# Fitting an antibody to a bacterial DUF1059 protein

A surface that mixes charged and oily groups poses a chemical dilemma: covering its hydrocarbon is favorable, but stripping water from neighboring charges is costly unless they find new partners. This site on a bacterial DUF1059 domain-containing protein is such a surface, formed largely by helices and loops. The binder is an antibody Fv. All structures and outcomes here come from computational prediction of the interface, not from measurement.

Target sequence: MARQYIDCREFPSDSRCTVAISADSQEELMEAAVQHAVAVHGAKDTLEFREEVRRSMHAGTPPLKVA

Starting Fv: VH: EVQLQQSGTVLARPGASVKMSCKASGYGSTDFFAHWVKQRPGQGLEWIGTIYVPSGRTSYNQKFKGKAKLTAVTSASTAYMEVSSLTNEDSAVYYCTRRVSFGLNGFAYWGQGTSVTVSS VL: DVLMTQTPLSLPVSLGDQASISCRSSQSLQNSYGFNYLEWYLQKPGQSPKLLIYKGSNRFSGVPDRFSGSGSGTDFTLKISRVEAEDLGVYYCFQDADGYTFGGGTKLEIK

Predicted starting complex, target first:
């Protein structure tokens, strides 16, 4: 599987979270991203939330800077 | 802009079925969970269930299993609810609604409601 | 099943008064990280419900700052610091910590 990432810098939120998470499998990436969002942002781990995370996955690696 | 447009008022007889619709427009109109909420006249709100429009995957309040059936047509951005074996207890306004922002916010978008009246 | 109990059922007020509405759950709505899965909604006559507060105390976009949510665990309060005519209607609390449950509602009305 191609490497993918999720990047908190892309999301509007009350926090200035700068965490990015990368993995070679969507399953690993999903679990890491969900765990982070639950613990740090108060997300609820639901099917609805997981679909939003999946839609936010990008191929490759997170950029060093956000424009 | 995100909008949810529901089908019109239904007058039905006991024992019949009614199928109502909820059409989404705006951001994410083909990729969302549609939630359904019941409100009998002068009563509070009751969550019925949800459907993921792209896959048709559903989750129901146990009280409404067998009474309500949720379906969706992704290409039409439309979720449907069928309420079967109608009785007077099914007379209500039925809302469709949608959560936002990774579920971090509550139900921010609501349809206008579909009024169902069951009478003999 | 999580039961949600609102008090009072009816709350008569004069415009400009402070209003306070209570919501209690049969089990904790707080997760191990301290987030409370409790929301508040206002339904004006003839309208769909509108989201006011999420996660116990966060105002949704566009909600006036005279609305505030507080509490944790099983006991939650919605306060309106100065009631305006547009605030009249029925208020519902809602939980999604375990399943999905609305409270029975509190009608805010003029004396």
């Amino acid at each position: 599987m191609a490497r993918q990432y999720i990047d908190c810098r892309e999301f509007p939120s009350d926090s200035r979270c700068t965490v990015a998470i990368s993995a070679d499998s969507q399953e690993e990436l999903m679990e890491a991203a969900v765990q982070h969002a639950v613990a740090v942002h108060g997300a609820k781990d639901t099917l609805e939330f997981r679909e939003e995370v999946r839609r936010s996955m990008h191929a490759g690696t997170p950029p060093l800077k956000v424009a | 802009e995100v909008q949810l447009q529901q089908s019109g008022t239904v007058l039905a007889r006991p024992g019949a079925s009614v199928k109502m619709s909820c059409k989404a427009s705006g951001y994410g109109s083909t990729d969302f969970f549609a939630h359904w909420v019941k409100q009998r006249p002068g009563q509070g709100l009751e969550w019925i269930g949800t459907i993921y429009v792209p896959s048709g995957r559903t989750s129901y309040n146990q009280k409404f299993k067998g009474k309500a059936k949720l379906t969706a047509v992704t290409s039409a951005s439309t979720a449907y609810m069928e309420v079967s074996s109608l009785t007077n207890e099914d007379s209500a306004v039925y809302y469709c609604t949608r959560r936002v922002s990774f579920g971090l916010n509550g139900f921010a978008y609501w349809g206008q409601g579909t009024s169902v009246t069951v009478s003999s | 099943d999580v039961l949600m109990t609102q008090t009072p059922l009816s709350l008569p007020v004069s415009l400009g008064d402070q209003a306070s509405i209570s919501c209690r759950s049969s089990q904790s709505l707080q997760n191990s990280y301290g987030f409370n899965y409790l929301e508040w909604y206002l339904q004006k006559p003839g309208q769909s419900p509108k989201l006011l507060i999420y996660k116990g105390s966060n105002r949704f976009s566009g909600v006036p700052d005279r609305f505030s949510g507080s509490g944790s665990g099983t006991d939650f309060t919605l306060k309106i610091s100065r009631v305006e005519a547009e605030d009249l209607g029925v208020y519902y609390c809602f939980q999604d910590a375990d399943g999905y449950t609305f409270g029975g509602g509190t009608k805010l009305e003029i004396k």

Numbering runs sequentially along each chain, without an antibody numbering scheme. Binder residues are marked VH or VL, and unmarked residues belong to the target. Each mutant is built on and compared with the reference, the best design so far.

## VH Phe102Pro + VH Gly103Ser

In CDR-H3, VH Phe102 packs against Phe11, Phe49, Glu52, Val53 and Ser56, and both it and VH Gly103 make backbone hydrogen bonds to Glu52. The pair is predicted to be neutral and is not kept. Proline retains only Phe49, while serine grazes Phe11 and His41. The contacts do not explain why these losses cost so little.

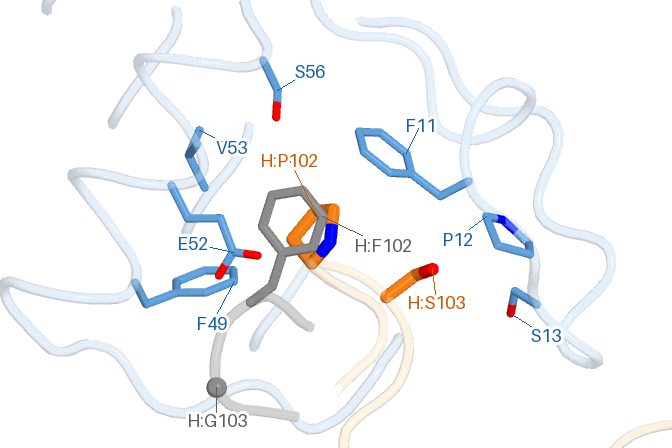
VH Phe102Pro + VH Gly103Ser near Phe11, Phe49 and Glu52, with old side chains gray, new ones orange and target residues blue. Dashes in these pictures mark polar contacts in a single prediction; the text goes by what most predictions agree on, which may be fewer bonds.

## VL Asn31Gln + VL Phe35Leu

In CDR-L1, VL Asn31 has no steady contact, whereas VL Phe35 lies against Val40, His41 and Gly42. The mutant comes out behind in the prediction. It has no reliable pose to inspect, but leucine may cover this stretch less well than a flat ring.

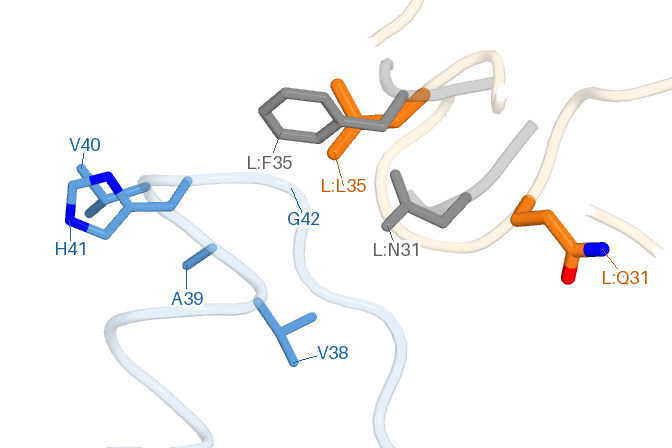
VL Phe35Leu + VL Asn31Gln beside Val40, His41 and Gly42.

## VH Phe33Tyr + VH Arg57Lys + VL Tyr33Arg

VH Phe33 packs against Leu47, Glu48 and Glu51, VH Arg57 brushes Leu47, and VL Tyr33 covers Val38 and Ala39. The modelled interaction is about unchanged, so the reference stands. In a shifted pose, the new tyrosine keeps only Glu48, lysine makes no steady contact, and arginine still covers Val38 and Ala39. Added CDR-H3 packing on Cys8, Phe11 and Ala37 may offset the losses.

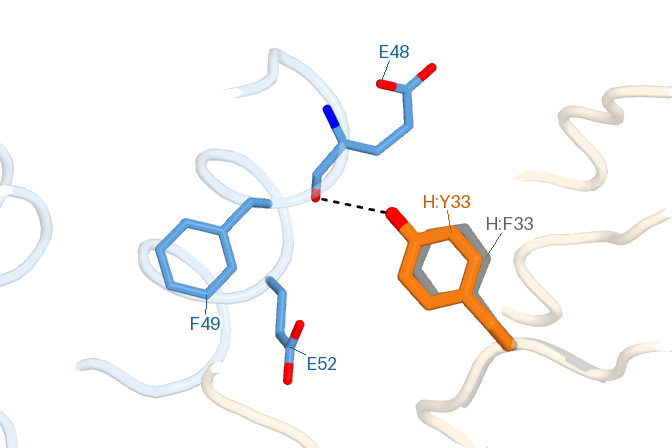
VH Phe33Tyr near Glu48, Phe49 and Glu52, with the old binder superposed on the new pose.

## VH Phe33Gln + VH Tyr52Arg + VL Asp96Ser

VH Phe33 and VH Tyr52 both rest on Glu51, the latter also hydrogen bonding to it, and VL Asp96 makes a backbone hydrogen bond to Lys44. This combination is predicted to be deleterious. Its placement is uncertain, though replacing two rings with flexible polar chains plausibly sacrifices packing.

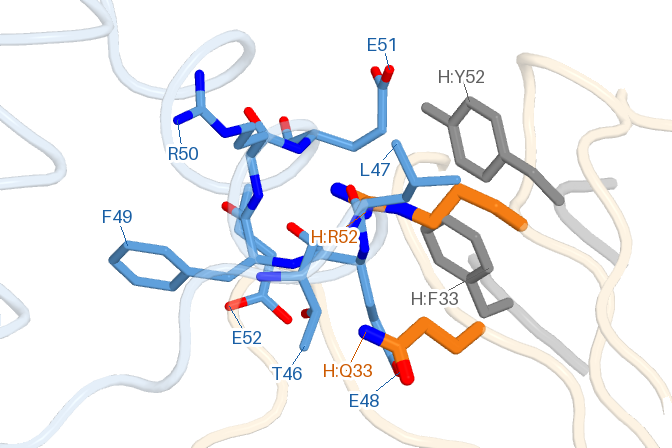
VH Phe33Gln + VH Tyr52Arg superposed on the reference pose, near Leu47, Glu48 and Glu51.

## VH Gly103Ser + VL Tyr54Lys + VL Asp96Asn

VH Gly103 and VL Asp96 make backbone hydrogen bonds to Glu52 and Lys44 respectively, and the framework residue VL Tyr54 skims Asp14. The mutations are predicted to be harmless but bring no gain, and are set aside. Both bonds disappear, while serine bonds to the Pro12 backbone, lysine forms a salt bridge with Asp14, and VL Lys55 reaches the His41 backbone. The polar exchanges seem to balance.

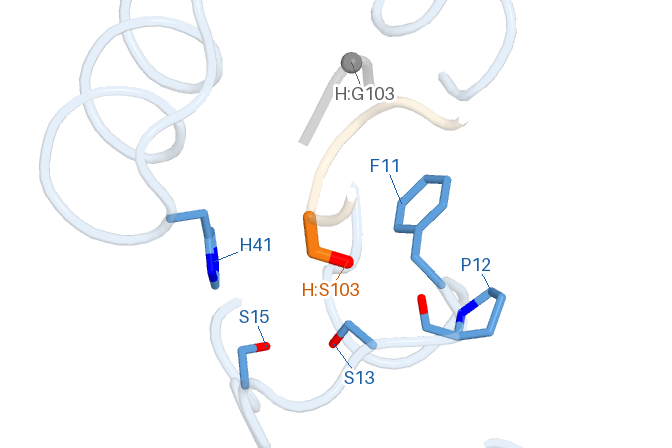
VH Gly103Ser near Phe11, Pro12 and His41, with the old binder superposed on the new pose.

## VL Asn31Arg + VL Tyr37Met

VL Asn31 lacks a steady partner, but VL Tyr37 packs on Lys44 and hydrogen bonds to the backbone of Gly42 and Ala43. The mutant is predicted to bind more weakly. No dependable pose emerges. Losing the ring against this loop is one possible cause, although the arginine could also contribute.

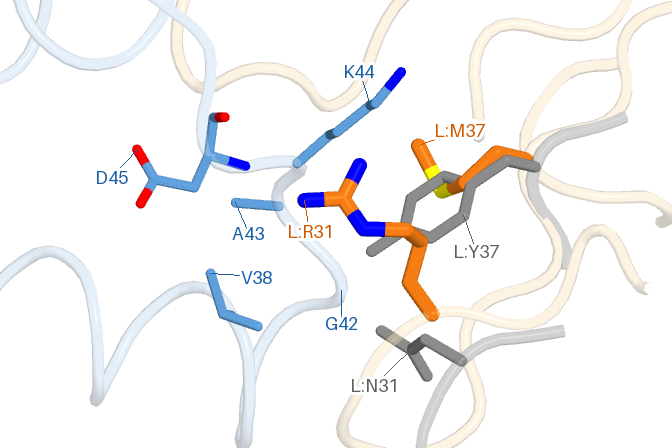
VL Tyr37Met + VL Asn31Arg superposed on the reference pose, near Gly42, Ala43 and Lys44.

## VH Gly103Ala + VL Tyr37Gly

These mutations replace VH Gly103, bonded to Glu52, and VL Tyr37, which lies along Gly42 to Lys44. The modelled interaction gets weaker, with the pose again unresolved. Since serine is tolerated at VH 103, removing the tyrosine side chain is the likelier cause.

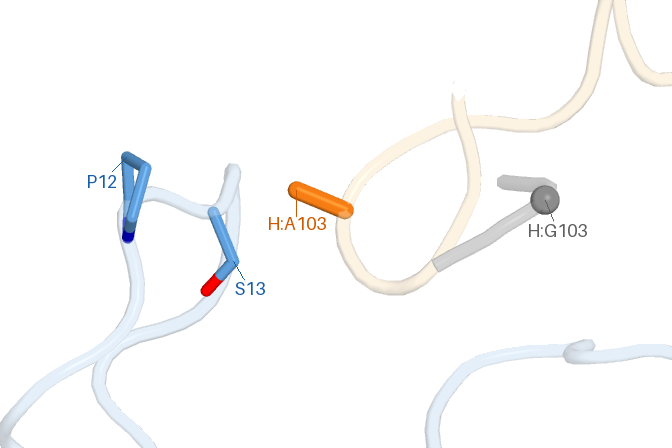
VH Gly103Ala superposed on the reference pose, near Pro12 and Ser13.

## VH Phe102Met + VL Phe35Leu

VH Phe102 occupies the patch around Phe11 and Phe49, and VL Phe35 covers Val40 to Gly42. Together the mutations are predicted to be harmful, and the model cannot place the binder confidently. VL Phe35Leu recurs from an earlier unfavorable mutant, which casts suspicion on it without isolating it.

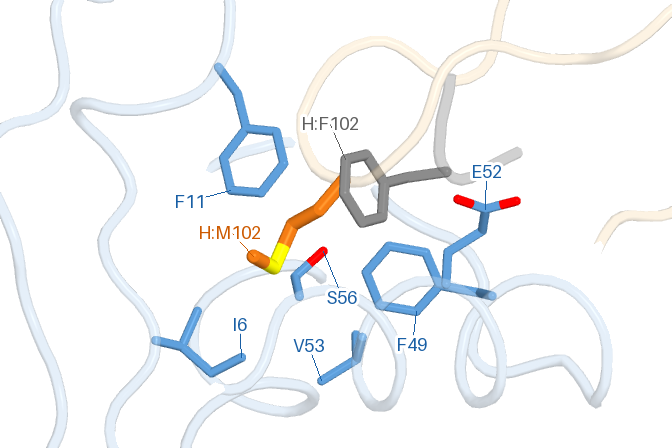
VH Phe102Met among Phe11, Phe49, Glu52 and Val53.

## VH Arg57Glu + VL Tyr33Phe

VH Arg57 only brushes Leu47, while VL Tyr33 sits on Val38 and Ala39. The prediction is neutral, leaving the starting design as the reference. Glutamate finds no steady partner and phenylalanine preserves the packing, so the hydroxyl appears dispensable on this nonpolar spot.

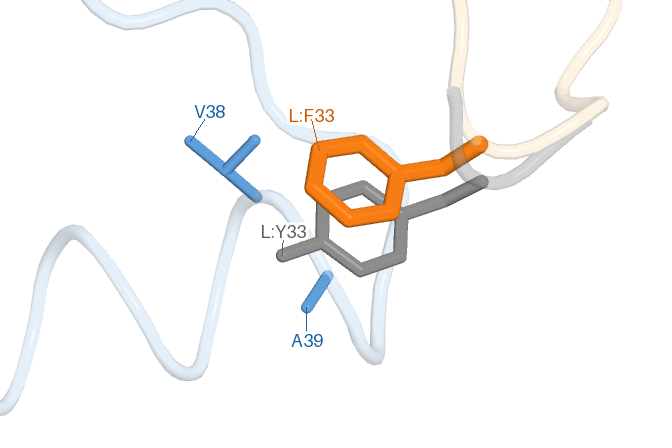
VL Tyr33Phe against Val38 and Ala39.

## VH Pro54Lys + VH Arg57Glu + VH Phe102Leu

In CDR-H2, VH Pro54 has no steady contact and VH Arg57 grazes Leu47, while VH Phe102 covers the Phe11 and Phe49 patch. This mutant comes out ahead in the prediction and becomes the reference.

Leucine gives up Ser56 but keeps the other packing and the Glu52 backbone bond. Glutamate still only grazes Leu47, and lysine sits near the like-charged Arg54. Elsewhere, VH Tyr27 bonds to the Arg55 backbone, VH Tyr52 packs on Leu47, and VH Ser101 packs on Phe49. The gain may reflect better overall seating and cannot be assigned to one mutation.

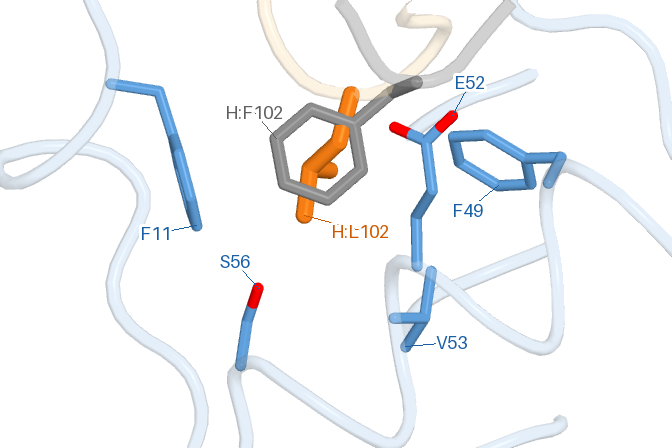
VH Phe102Leu beside Phe11, Phe49, Glu52 and Val53.

## VH Ser55Thr + VH Ser101Leu

VH Ser55 makes no steady contact, while VH Ser101 touches Phe49 and makes a backbone hydrogen bond to Glu52. The mutant is predicted to bind far more tightly, and both mutations are carried forward.

Leucine keeps that bond and packs against Glu48, Phe49 and Glu52, and VL Ala97 gains a backbone bond to Lys44. Threonine still has no steady partner, so leucine is the probable source of the gain. Glutamates have hydrocarbon stems, which a nonpolar side chain can cover along with the neighboring ring.

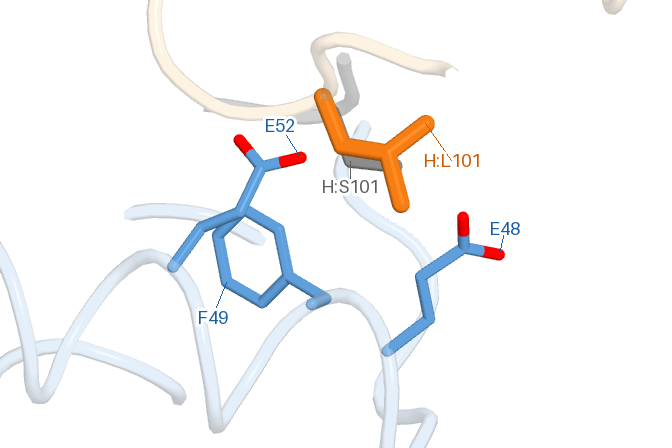
VH Ser101Leu against Glu48, Phe49 and Glu52.

## VH Asp31Glu + VH Leu102Asn

In CDR-H1, VH Asp31 now forms salt bridges with Arg54 and Arg55, despite lying near Glu51. VH Leu102 packs against Phe11, Phe49, Glu52 and Val53. The modelled interaction gets much weaker. Glutamate keeps a backbone bond to Arg55 but loses the salt bridges, and asparagine has no steady contact, as might be expected of an amide at an oily patch. A new salt bridge from VH Arg98 to Glu52 evidently cannot compensate.

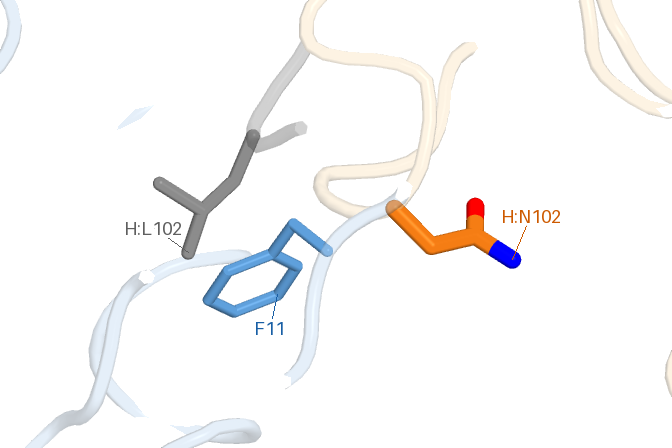
VH Leu102Asn near Phe11, with the old binder superposed on the new pose.

## VH Leu101Ala + VH Leu102Phe

The adjacent leucines together cover Phe11, Glu48, Phe49, Glu52 and Val53. Replacing them is predicted to be strongly deleterious. Alanine touches only Glu52, and phenylalanine packs on Ile6, Phe11, Phe49 and Val53. Both backbone bonds to Glu52 vanish, as do VL bonds to His41 and Lys44. Because phenylalanine still covers the patch, lost bulk at VH 101 probably explains much of the decline.

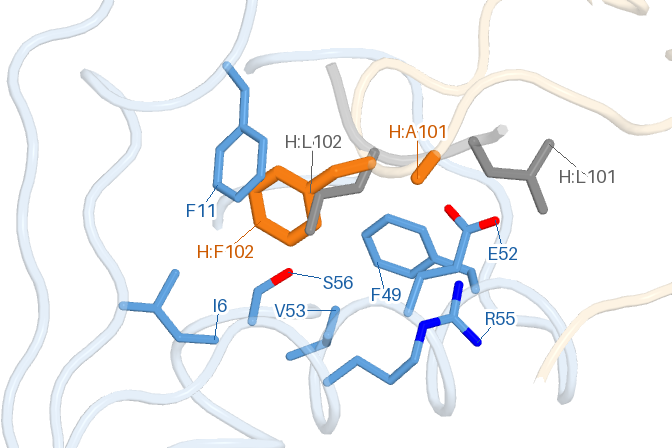
VH Leu101Ala + VH Leu102Phe near Ile6, Phe11, Phe49 and Glu52.

## VH Phe32Tyr + VL Tyr37Phe

VH Phe32 skims Arg55, and VL Tyr37 packs on Gly42 and Lys44 while bonding to the Gly42 backbone. The pair is predicted to be neutral and is not adopted. The new tyrosine still only skims Arg55. Phenylalanine keeps its packing without the hydrogen bond, although VL Lys55 slips off Gly42. Set beside the methionine and glycine mutants, this suggests that the ring matters more than the hydroxyl at VL 37.

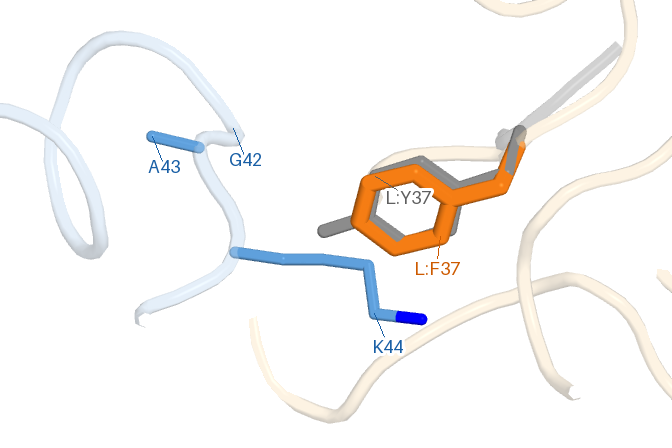
VL Tyr37Phe along Gly42, Ala43 and Lys44.

## VH Asp31Pro + VH Lys54Ser + VL Tyr33Asn

VH Asp31 pairs with Arg54 and Arg55, VH Lys54 lies near Arg54, and VL Tyr33 covers Val38 and Ala39. The mutant falls behind in the prediction. Proline only grazes Glu51 and Arg55, serine has no steady contact, asparagine scarcely reaches Val38 and Ala39, and VH Tyr27 loses Arg55. Lost charge pairing and thinner packing probably both contribute.

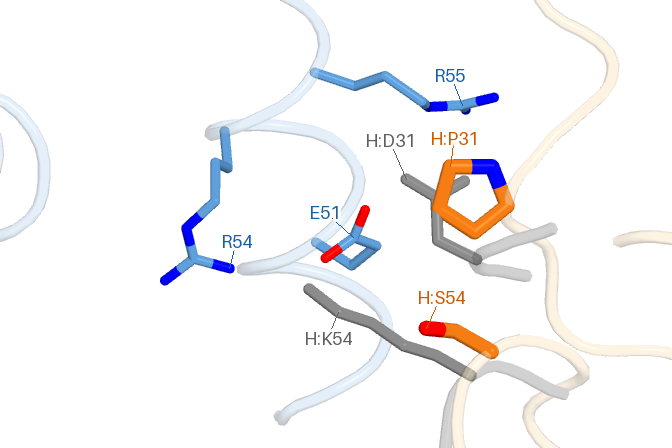
VH Asp31Pro + VH Lys54Ser near Glu51, Arg54 and Arg55.

## VH Lys54Gln + VL Tyr100His

VH Lys54 sits close to the like-charged Arg54, and VL Tyr100 in CDR-L3 brushes Glu48. The change is predicted to be harmful. Neither new residue makes a steady contact. Removing an apparent repulsion might be expected to help, and the contacts leave this result unexplained.

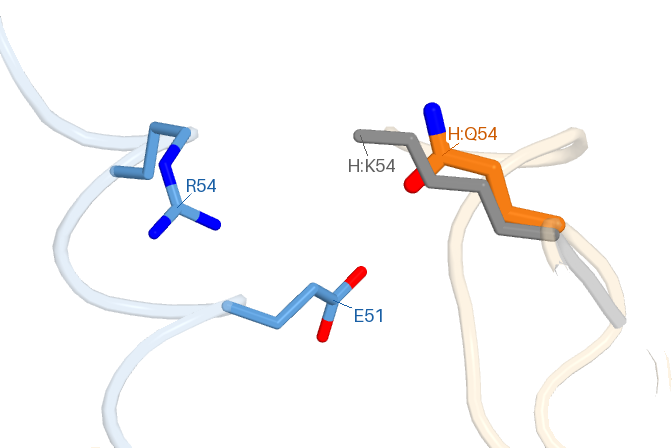
VH Lys54Gln near Glu51 and Arg54.

## VH Tyr52Phe + VL Lys55Tyr

VH Tyr52 packs on Leu47 and Glu51 and hydrogen bonds to Glu51. In CDR-L2, VL Lys55 rests on Gly42 and bonds to the His41 backbone. The pair is predicted to be beneficial and becomes the reference. Phenylalanine keeps the packing without the hydrogen bond, while tyrosine packs on Gly42 and bonds to the backbone of both His41 and Gly42. VL Ala97 loses its bond to Lys44. A ring may suit the exposed backbone at a glycine, though neither mutation is tested alone.

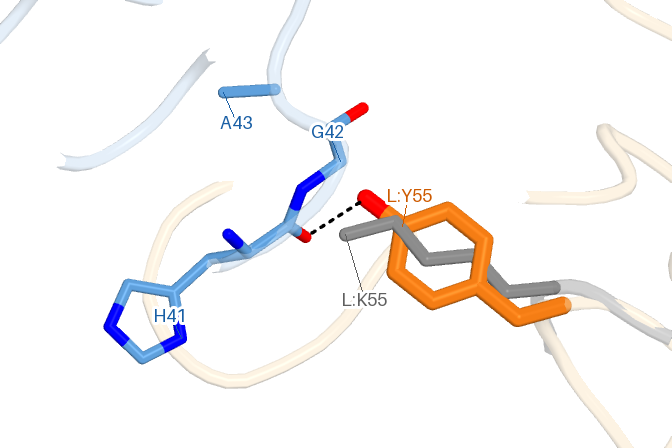
VL Lys55Tyr beside His41, Gly42 and Ala43.

## What the target asks of a binder

The best design carries VH Tyr52Phe + VH Pro54Lys + VH Ser55Thr + VH Arg57Glu + VH Ser101Leu + VH Phe102Leu + VL Lys55Tyr. It comes out far ahead of the start in the prediction, with a confidently modelled interface.

Final Fv: VH: EVQLQQSGTVLARPGASVKMSCKASGYGSTDFFAHWVKQRPGQGLEWIGTIFVKTGETSYNQKFKGKAKLTAVTSASTAYMEVSSLTNEDSAVYYCTRRVLLGLNGFAYWGQGTSVTVSS VL: DVLMTQTPLSLPVSLGDQASISCRSSQSLQNSYGFNYLEWYLQKPGQSPKLLIYYGSNRFSGVPDRFSGSGSGTDFTLKISRVEAEDLGVYYCFQDADGYTFGGGTKLEIK

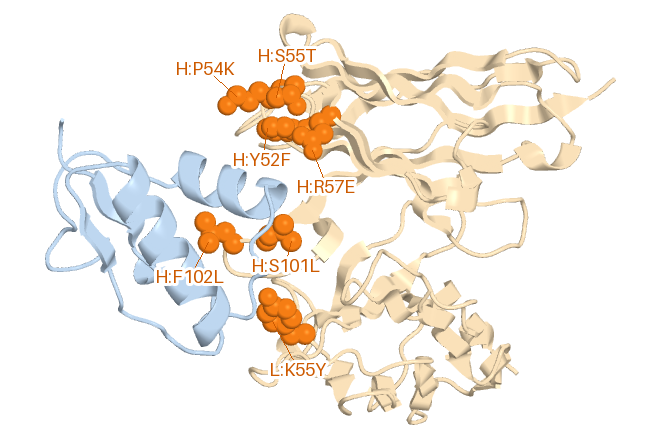
The final complex, with the target pale blue, the binder pale orange and side chains that differ from the start as orange spheres.

The predictions favor leucines at VH 101 and VH 102, covering Phe11, Phe49 and the stems of Glu48 and Glu52 while their backbone bonds to Glu52. Nearby, they favor rings at VH 33 and VH 52 against Leu47, and aspartate at VH 31 paired with Arg55. VH Tyr27 also holds Arg55, and VH His35 bonds to Glu48. Lysine at VH 54 accompanies the better designs, for reasons that remain unclear.

Along Val38 to Lys44, the predictions favor aromatic side chains at VL 35, VL 37 and VL 55, and a ring or long side chain at VL 33. The hydroxyls at VL 33, VL 37 and VH 52 appear optional.

Although the evidence comes from combined mutations, the models argue against shrinking VH 101, placing an amide at VH 102, replacing VH Asp31, or giving up the rings at VL 35 and VL 37.